# Mutational series of a nanobody designed against the GGDEF domain of DgcC

The surface covered by the binder comprised several strands, an adjacent helix and the neighbouring loops of the GGDEF domain of DgcC, a probable diguanylate cyclase from Escherichia coli. The strands presented mostly nonpolar side chains, whereas the helix mixed aromatic, aliphatic and charged ones.

Target sequence: RDATLLIIDIDHFKSINDTWGHDVGDEAIVALTRQLQITLRGSDVIGRFGGDEFAVIMSGTPAESAITAMLRVHEGLNTLRLPNTPQVTLRISVGVAPLNPQMSHYREWLKSADLALYKAKKAGRNRTEVAA

Starting nanobody (VHH) sequence: QVQLVESGGGLVQPGGSLRLSCAASGFTFRKSAMNWVRQPPGKGLEWVSGIITVIGFATYADSVEGRFTIIRDNDKKMVYLQMTSLKTEDTAVYYCAKDKFFGSPDWGSGNNFDSEGQGTQVTVSS

Predicted complex (target, then binder):
């Protein structure tokens, strides 16, 4: 019925790889994946795309609840230490879009979340923005 | 390797019905956007319908809305197109196509399917 799409980027991921190497970039990916898994429900769908981009579909979930879940992810990352590289700061930017049943094509949903992610990055990263 | 196999096409009269099937393998079907596209004789590809498999959210081109129904079965990894009230303009080769719904920054482009099958012919004529 209702559903919410989240698109998630690791902030400055290229810089992490460039400064600390691919092994540390891989640690960051694993850490984010773990944080998403412990915060999200088993019914939620998590997909990884590219090196540093994730997407989540939260079924039966309004955008407000998705934002609350991401606040918990942001808080978890604030206290997180990568096991082999504790000096690395792992932060994410998140774009959130609720499903609009009036959409004529499901790619409108993707575009809406992507625009919200762009807004999060322009507002200073390390934050969640919701589609207008 | 992604494989999409369409079937169920045939010759029908105007006003008739037909159900197309697409058997999918080689990817996580539940995390996909599946589509039907068609190519009428001498014309380019035309998007017909799409469905987000995890939640069953379906969308349709204006030309088929109310007549066609896209259906997915996550357990069997099948997509169907139930066609009713068929018109001669529906004559085309119909392709099942997979979209990378959770993909790169190119998300939202209507022309970028990851994979498509070999097609099944639907002919609507008296």
């Amino acid at each position: 019925r209702d559903a919410t799409l989240l698109i998630i980027d690791i902030d400055h991921f290229k810089s992490i790889n460039d400064t600390w190497g691919h092994d540390v970039g891989d640690e960051a990916i694993v850490a984010l994946t773990r944080q998403l898994q412990i915060t999200l429900r088993g019914s939620d769908v998590i997909g990884r795309f590219g090196g540093d981009e994730f997407a989540v579909i939260m079924s039966g979930t309004p955008a407000e609840s998705a934002i609350t879940a991401m606040l918990r992810v942001h808080e978890g990352l604030n206290t997180l230490r990568l096991p082999n590289t504790p000096q690395v700061t792992l932060r994410i930017s998140v774009g959130v879009a609720p499903l609009n049943p009036q959409m004529s094509h499901y790619r409108e949903w993707l575009k809406s979340a992507d625009l919200a992610l762009y807004k999060a990055k322009k507002a200073g990263r390390n934050r969640t923005e919701v589609a207008a | 390797q992604v494989q999409l196999v369409e079937s169920g096409g045939g010759l029908v009269q105007p006003g008739g019905s037909l159900r197309l099937s697409c058997a999918a393998s080689g990817f996580t079907f539940r995390k996909s956007a599946m589509n039907w596209v068609r190519q009428p004789p001498g014309k380019g590809l035309e998007w017909v319908s799409g469905i987000i498999t995890v939640i069953g959210f379906a969308t349709y081109a204006d030309s088929v809305e109310g007549r066609f129904t896209i259906i997915r079965d996550n357990d069997k990894k099948m997509v169907y197109l139930q066609m009713t009230s068929l018109k001669t303009e529906d004559t085309a080769v119909y392709y099942c196509a997979k979209d990378k719904f959770f993909g790169s920054p190119d998300w939202g482009s209507g022309n970028n399917f990851d994979s498509e099958g070999q097609g099944t012919q639907v002919t609507v004529s008296s």

All structures and changes in binding described here were predicted by computation, and none was measured. Residues are numbered sequentially along each chain, not by an antibody scheme. Each mutant was made from, and compared with, the best design so far, termed the incumbent.

## 1. G50Y, T59H and D99L

Combining G50Y and T59H in CDR2 with D99L in CDR3 gave a predicted loss in binding. The mutations added two rings and removed a negative charge. Neither the starting design nor the mutant could be placed reliably on the target, so no contact explained the loss.

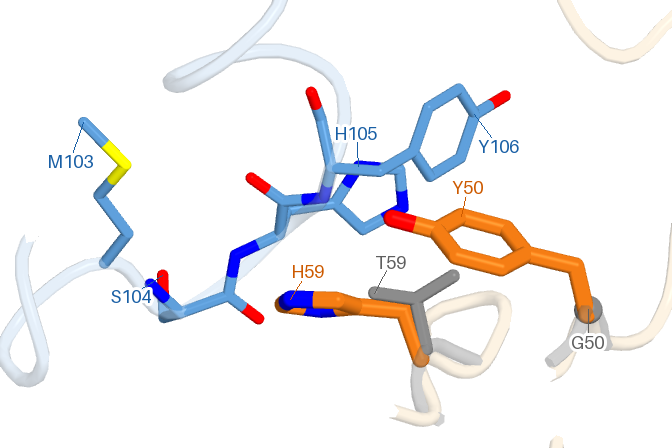
T59H and G50Y near target Met103, Ser104, His105 and Tyr106, with the old binder laid onto the new pose (old side chains gray, new ones orange, target residues blue). Only one of the repeated predictions is pictured each time, with dashes for its possible hydrogen bonds; a bond that most other predictions lack is treated as absent in the text.

## 2. N35V, D99Y and S109V

The mutant carrying N35V in CDR1, D99Y in CDR3 and S109V further along the chain showed a predicted loss. Three small polar side chains became more hydrophobic, but the binding mode remained uncertain and their effects could not be separated.

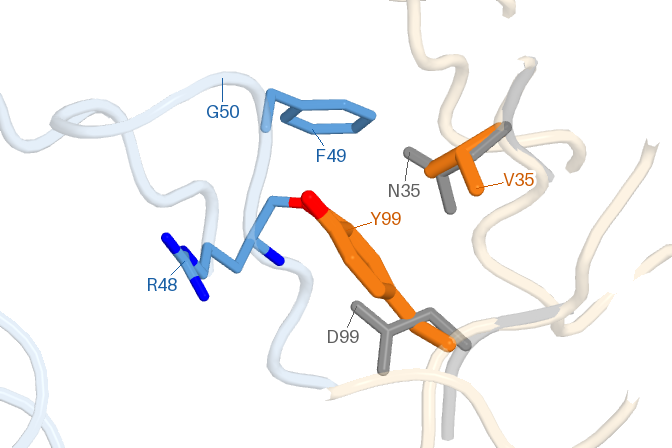
D99Y and N35V with target Arg48, Phe49 and Gly50, the old binder superposed on the new pose.

## 3. N35I, I51F and T59Y

N35I in CDR1, together with I51F and T59Y in CDR2, led to a predicted loss. Replacing an amide with a hydrocarbon and adding two aromatic rings yielded no dependable model of the complex, leaving the cause unresolved.

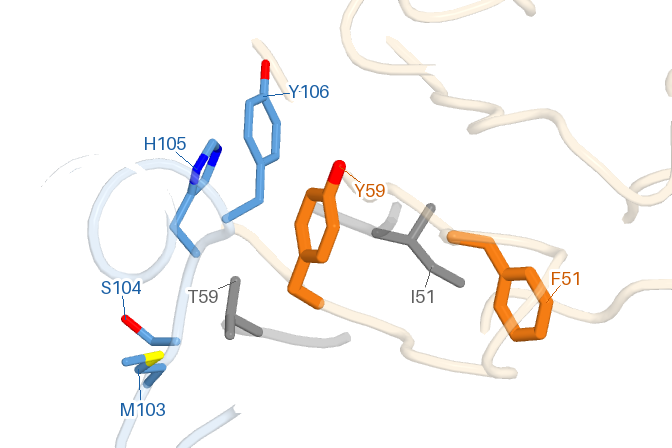
T59Y and I51F with target Met103, Ser104, His105 and Tyr106.

## 4. F113Y

F113Y left predicted binding essentially unchanged. The mutation added only a hydroxyl to a ring late in the binder's chain, and the position of the binder on the target stayed undefined. The starting design was retained.

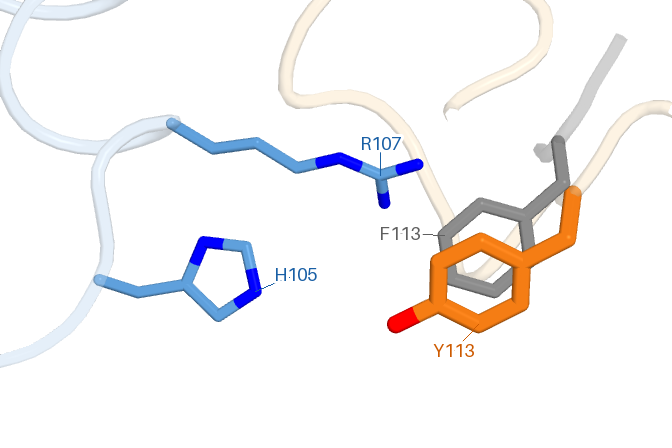
F113Y with target His105 and Arg107.

## 5. I55Y, D99K and F113Q

For I55Y in CDR2, D99K in CDR3 and F113Q, the result was a predicted loss, with no trustworthy contacts to account for it. All three mutants that replaced binder Asp99 had now fared worse. This suggested a role for the acid, although other mutations accompanied its removal each time.

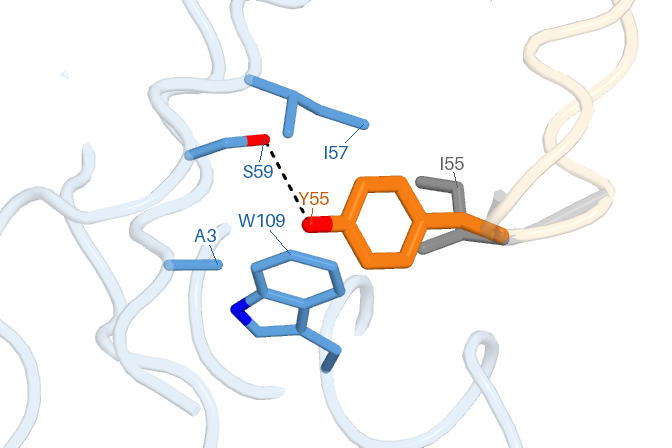
I55Y with target Ala3, Ile57, Ser59 and Trp109, the old binder superposed on the new pose.

## 6. F101V

With F101V in CDR3, there was no appreciable predicted gain or loss. Exchanging the aromatic ring for a short, branched side chain did not settle the binding mode, and the starting design remained the incumbent.

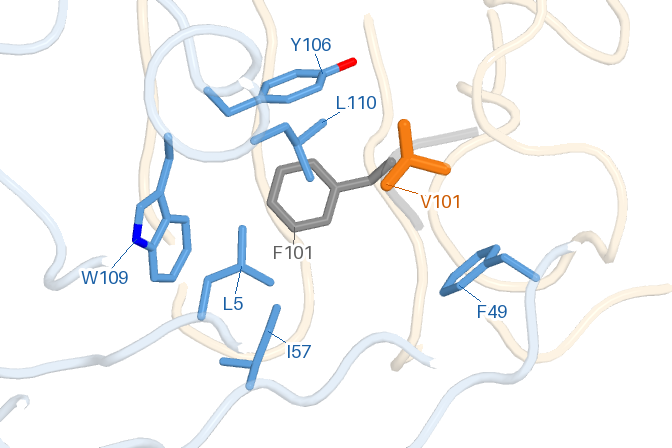
F101V with target Leu5, Phe49, Ile57, Tyr106, Trp109 and Leu110.

## 7. F101L

F101L, at the same CDR3 position, produced a predicted gain and became the incumbent. The complex could now be modelled with some confidence, and binder Leu101 rested against Leu110 of the target helix. Because phenylalanine and valine are also nonpolar, shape was the likelier explanation. Leucine reaches further than valine and is less bulky than phenylalanine, which may have suited the available space.

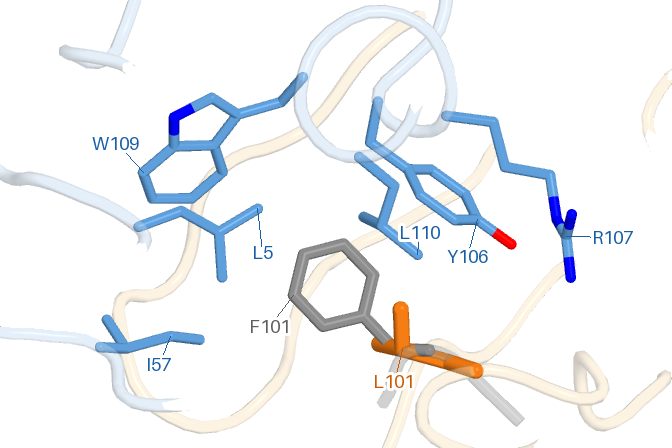
F101L with target Leu5, Ile57, Tyr106, Arg107, Trp109 and Leu110.

## 8. S104D

S104D in CDR3 caused a predicted loss. Binder Ser104 had made no persistent contact, whereas Asp104 formed a salt bridge with target Arg107. Binder Leu101 also reached target Tyr106, but binder Phe102 left target Phe49 while picking up Val45 and Gly47, and binder Asn112 parted from target Arg107. The new ion pair apparently did not repay this rearrangement, or perhaps the cost of stripping water from a carboxylate.

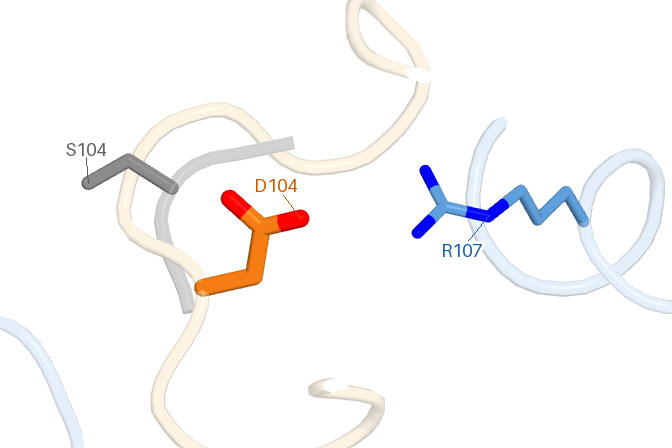
S104D with target Arg107.

## 9. I52V, V54F and F102V

Introducing I52V and V54F in CDR2 with F102V in CDR3 resulted in a large predicted loss. In the incumbent, binder Ile52 lay against target Tyr106 and Trp109, binder Val54 against target Val45 and Ile57, and binder Phe102 against target Phe49, Ala55 and Ile57. The mutant could no longer be positioned reliably. Shrinking two of these side chains while enlarging the third plausibly spoiled the hydrophobic fit, though no single mutation could be blamed.

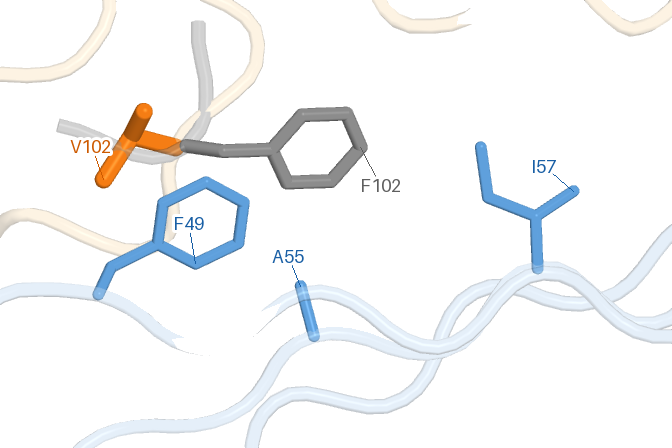
F102V with target Phe49, Ala55 and Ile57.

## 10. I55V, K100S and G110Y

I55V in CDR2, K100S in CDR3 and G110Y further along the chain together brought a large predicted gain, and all were carried forward. Binder Val55 kept the contacts of isoleucine with target Ala3 and Trp109 and added Ser59. Binder Lys100 had grazed target Arg107, whereas Ser100 made no lasting contact, possibly relieving repulsion between positive charges. Binder Tyr110 lay against target His105 and Arg107, where glycine had made no stable contact.

Elsewhere, binder Arg30 gained a hydrogen bond to the backbone of target Ser43, and binder Leu101 and Phe102 reached target Tyr106 and Val45, respectively. Binder Asn112 lost its contact with target Arg107. This mutant alone could not apportion the gain among its mutations.

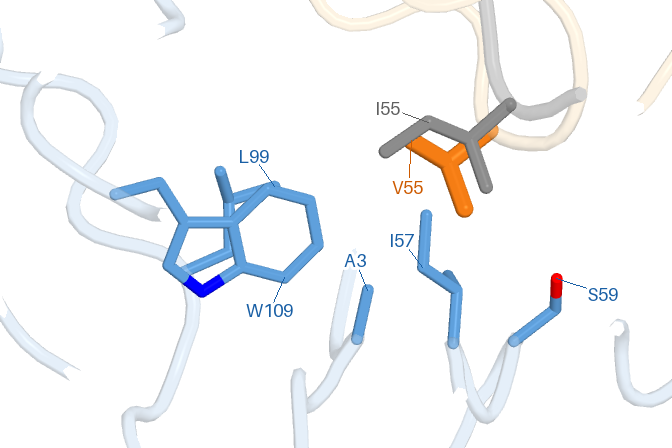
I55V with target Ala3, Ile57, Ser59, Leu99 and Trp109.

## 11. R30L

R30L in CDR1 registered a predicted loss. Binder Arg30 had donated a hydrogen bond to the backbone of target Ser43, which a leucine side chain cannot do, and Leu30 only brushed target Phe49. Binder Lys31 moved from target Val45 and the Ile46 backbone to Phe49 and the Arg48 backbone, while binder Ile52 exchanged target Trp109 for Leu110. The arginine may therefore have helped hold the binder in register along the strands.

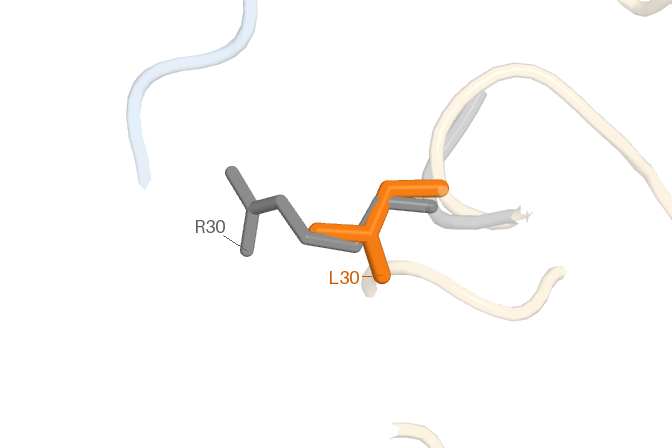
R30L with the old binder superposed on the new pose and no target residue near enough to draw.

## 12. G50W, I52F and Y110K

G50W and I52F in CDR2, combined with Y110K, incurred a large predicted loss, and no credible binding mode remained. Binder Gly50 had lightly touched target Tyr106, and binder Ile52 had sat against target Tyr106 and Trp109, so larger rings may have crowded this region. Y110K also put a positive charge at a position that had contacted target His105 and Arg107. Either effect, or both, could have contributed.

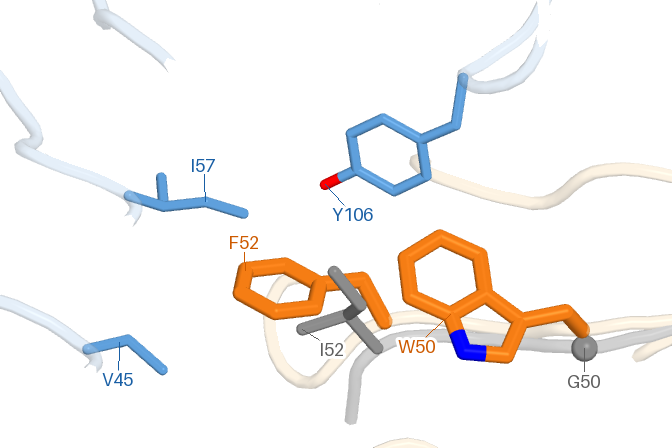
I52F and G50W with target Val45, Ile57 and Tyr106, the old binder superposed on the new pose.

## 13. Y110G

The reversion Y110G gave a predicted loss. Binder Tyr110 had covered target His105 and Arg107, whereas glycine scarcely reached Arg107. Binder Val55 and Leu101 lost target Ser59 and Tyr106, respectively, and the backbone of binder Asp106 lost a hydrogen bond to target Arg107. New hydrogen bonds, between the backbones of binder Gly103 and target Arg48 and between binder Asn112 and target Arg107, did not compensate. By isolating position 110, this mutant indicated that the tyrosine supplied at least part of the predicted gain of mutant 10.

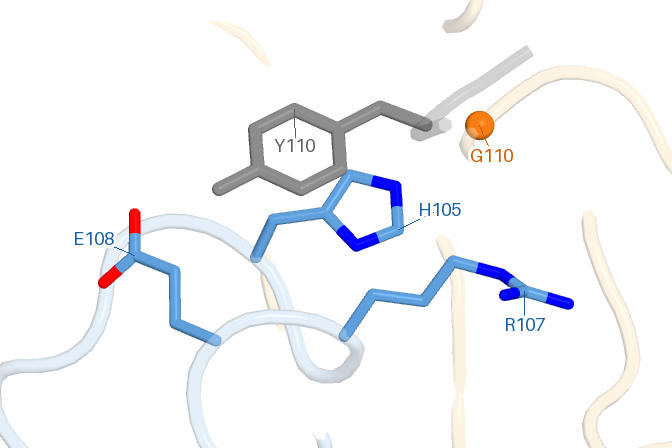
Y110G with target His105, Arg107 and Glu108.

## 14. Y110E

Y110E probably amounted to a predicted loss and was not retained. Binder Glu110 still touched target His105 and formed a backbone hydrogen bond to it, but lacked the tyrosine's packing against Arg107. It made no salt bridge with that arginine and lay close to target Glu108, where like charges may have repelled. Binder Phe57 also lost contact with target Met103.

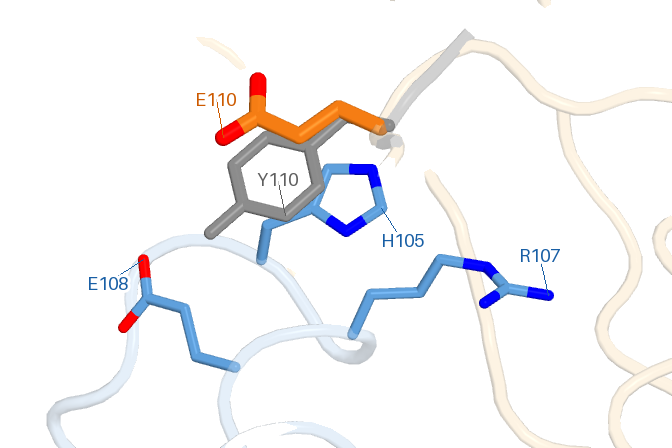
Y110E with target His105, Arg107 and Glu108.

## 15. P105R

P105R in CDR3 yielded a slight predicted gain and was kept. Binder Pro105 had no consistent partner, whereas Arg105 lay along target Phe49 and Glu53 and formed salt bridges with Glu53 and Asp114. A long, positive side chain suited this acidic patch, although the costs of desolvating the charges and giving up a rigid proline may have limited the benefit.

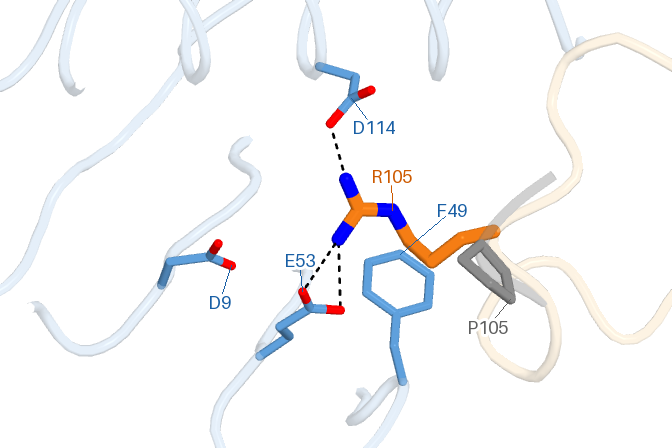
P105R with target Asp9, Phe49, Glu53 and Asp114.

## Best design and preferences of the target

The best design was mutant 15, which carried I55V, K100S, F101L, P105R and G110Y. It showed a large predicted gain over the start, and its interface was modelled with moderate confidence.

Final sequence: QVQLVESGGGLVQPGGSLRLSCAASGFTFRKSAMNWVRQPPGKGLEWVSGIITVVGFATYADSVEGRFTIIRDNDKKMVYLQMTSLKTEDTAVYYCAKDSLFGSRDWGSYNNFDSEGQGTQVTVSS

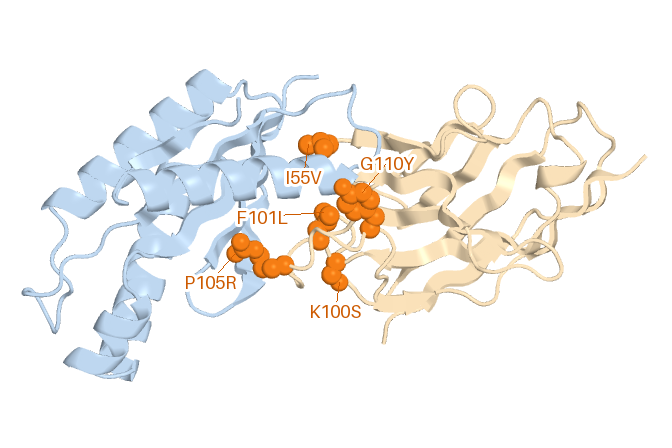
The final complex, with the target pale blue, the binder pale orange and side chains that differ from the start as orange spheres.

The predictions favored a closely fitted hydrophobic centre. Aliphatic binder residues Ile52, Val54, Val55 and Leu101 together covered target Ala3, Val45, Ile57, Tyr106, Trp109 and Leu110, with leucine preferred to phenylalanine or valine at position 101. Among the binder's aromatics, Phe102 lay on the strands around target Phe49, and Tyr110 on target His105 and Arg107. Binder Phe57 and Trp107 added packing but were never varied.

Around this centre, the models favored polar side chains with matching partners: binder Arg30 for the backbone of target Ser43 and, modestly, binder Arg105 for target Glu53 and Asp114. Binder Asn35, Thr59 and Asp99 all hydrogen-bonded to target Tyr106, and Asp99 also paired with target Arg107, although none of the three was mutated alone.

The predictions disfavored leucine at binder position 30, aspartate at 104 despite its salt bridge, and glycine or probably glutamate at 110. The largest predicted losses came from combinations that put bulky rings at positions 50, 52 or 54 while removing an aromatic contact at 102 or 110.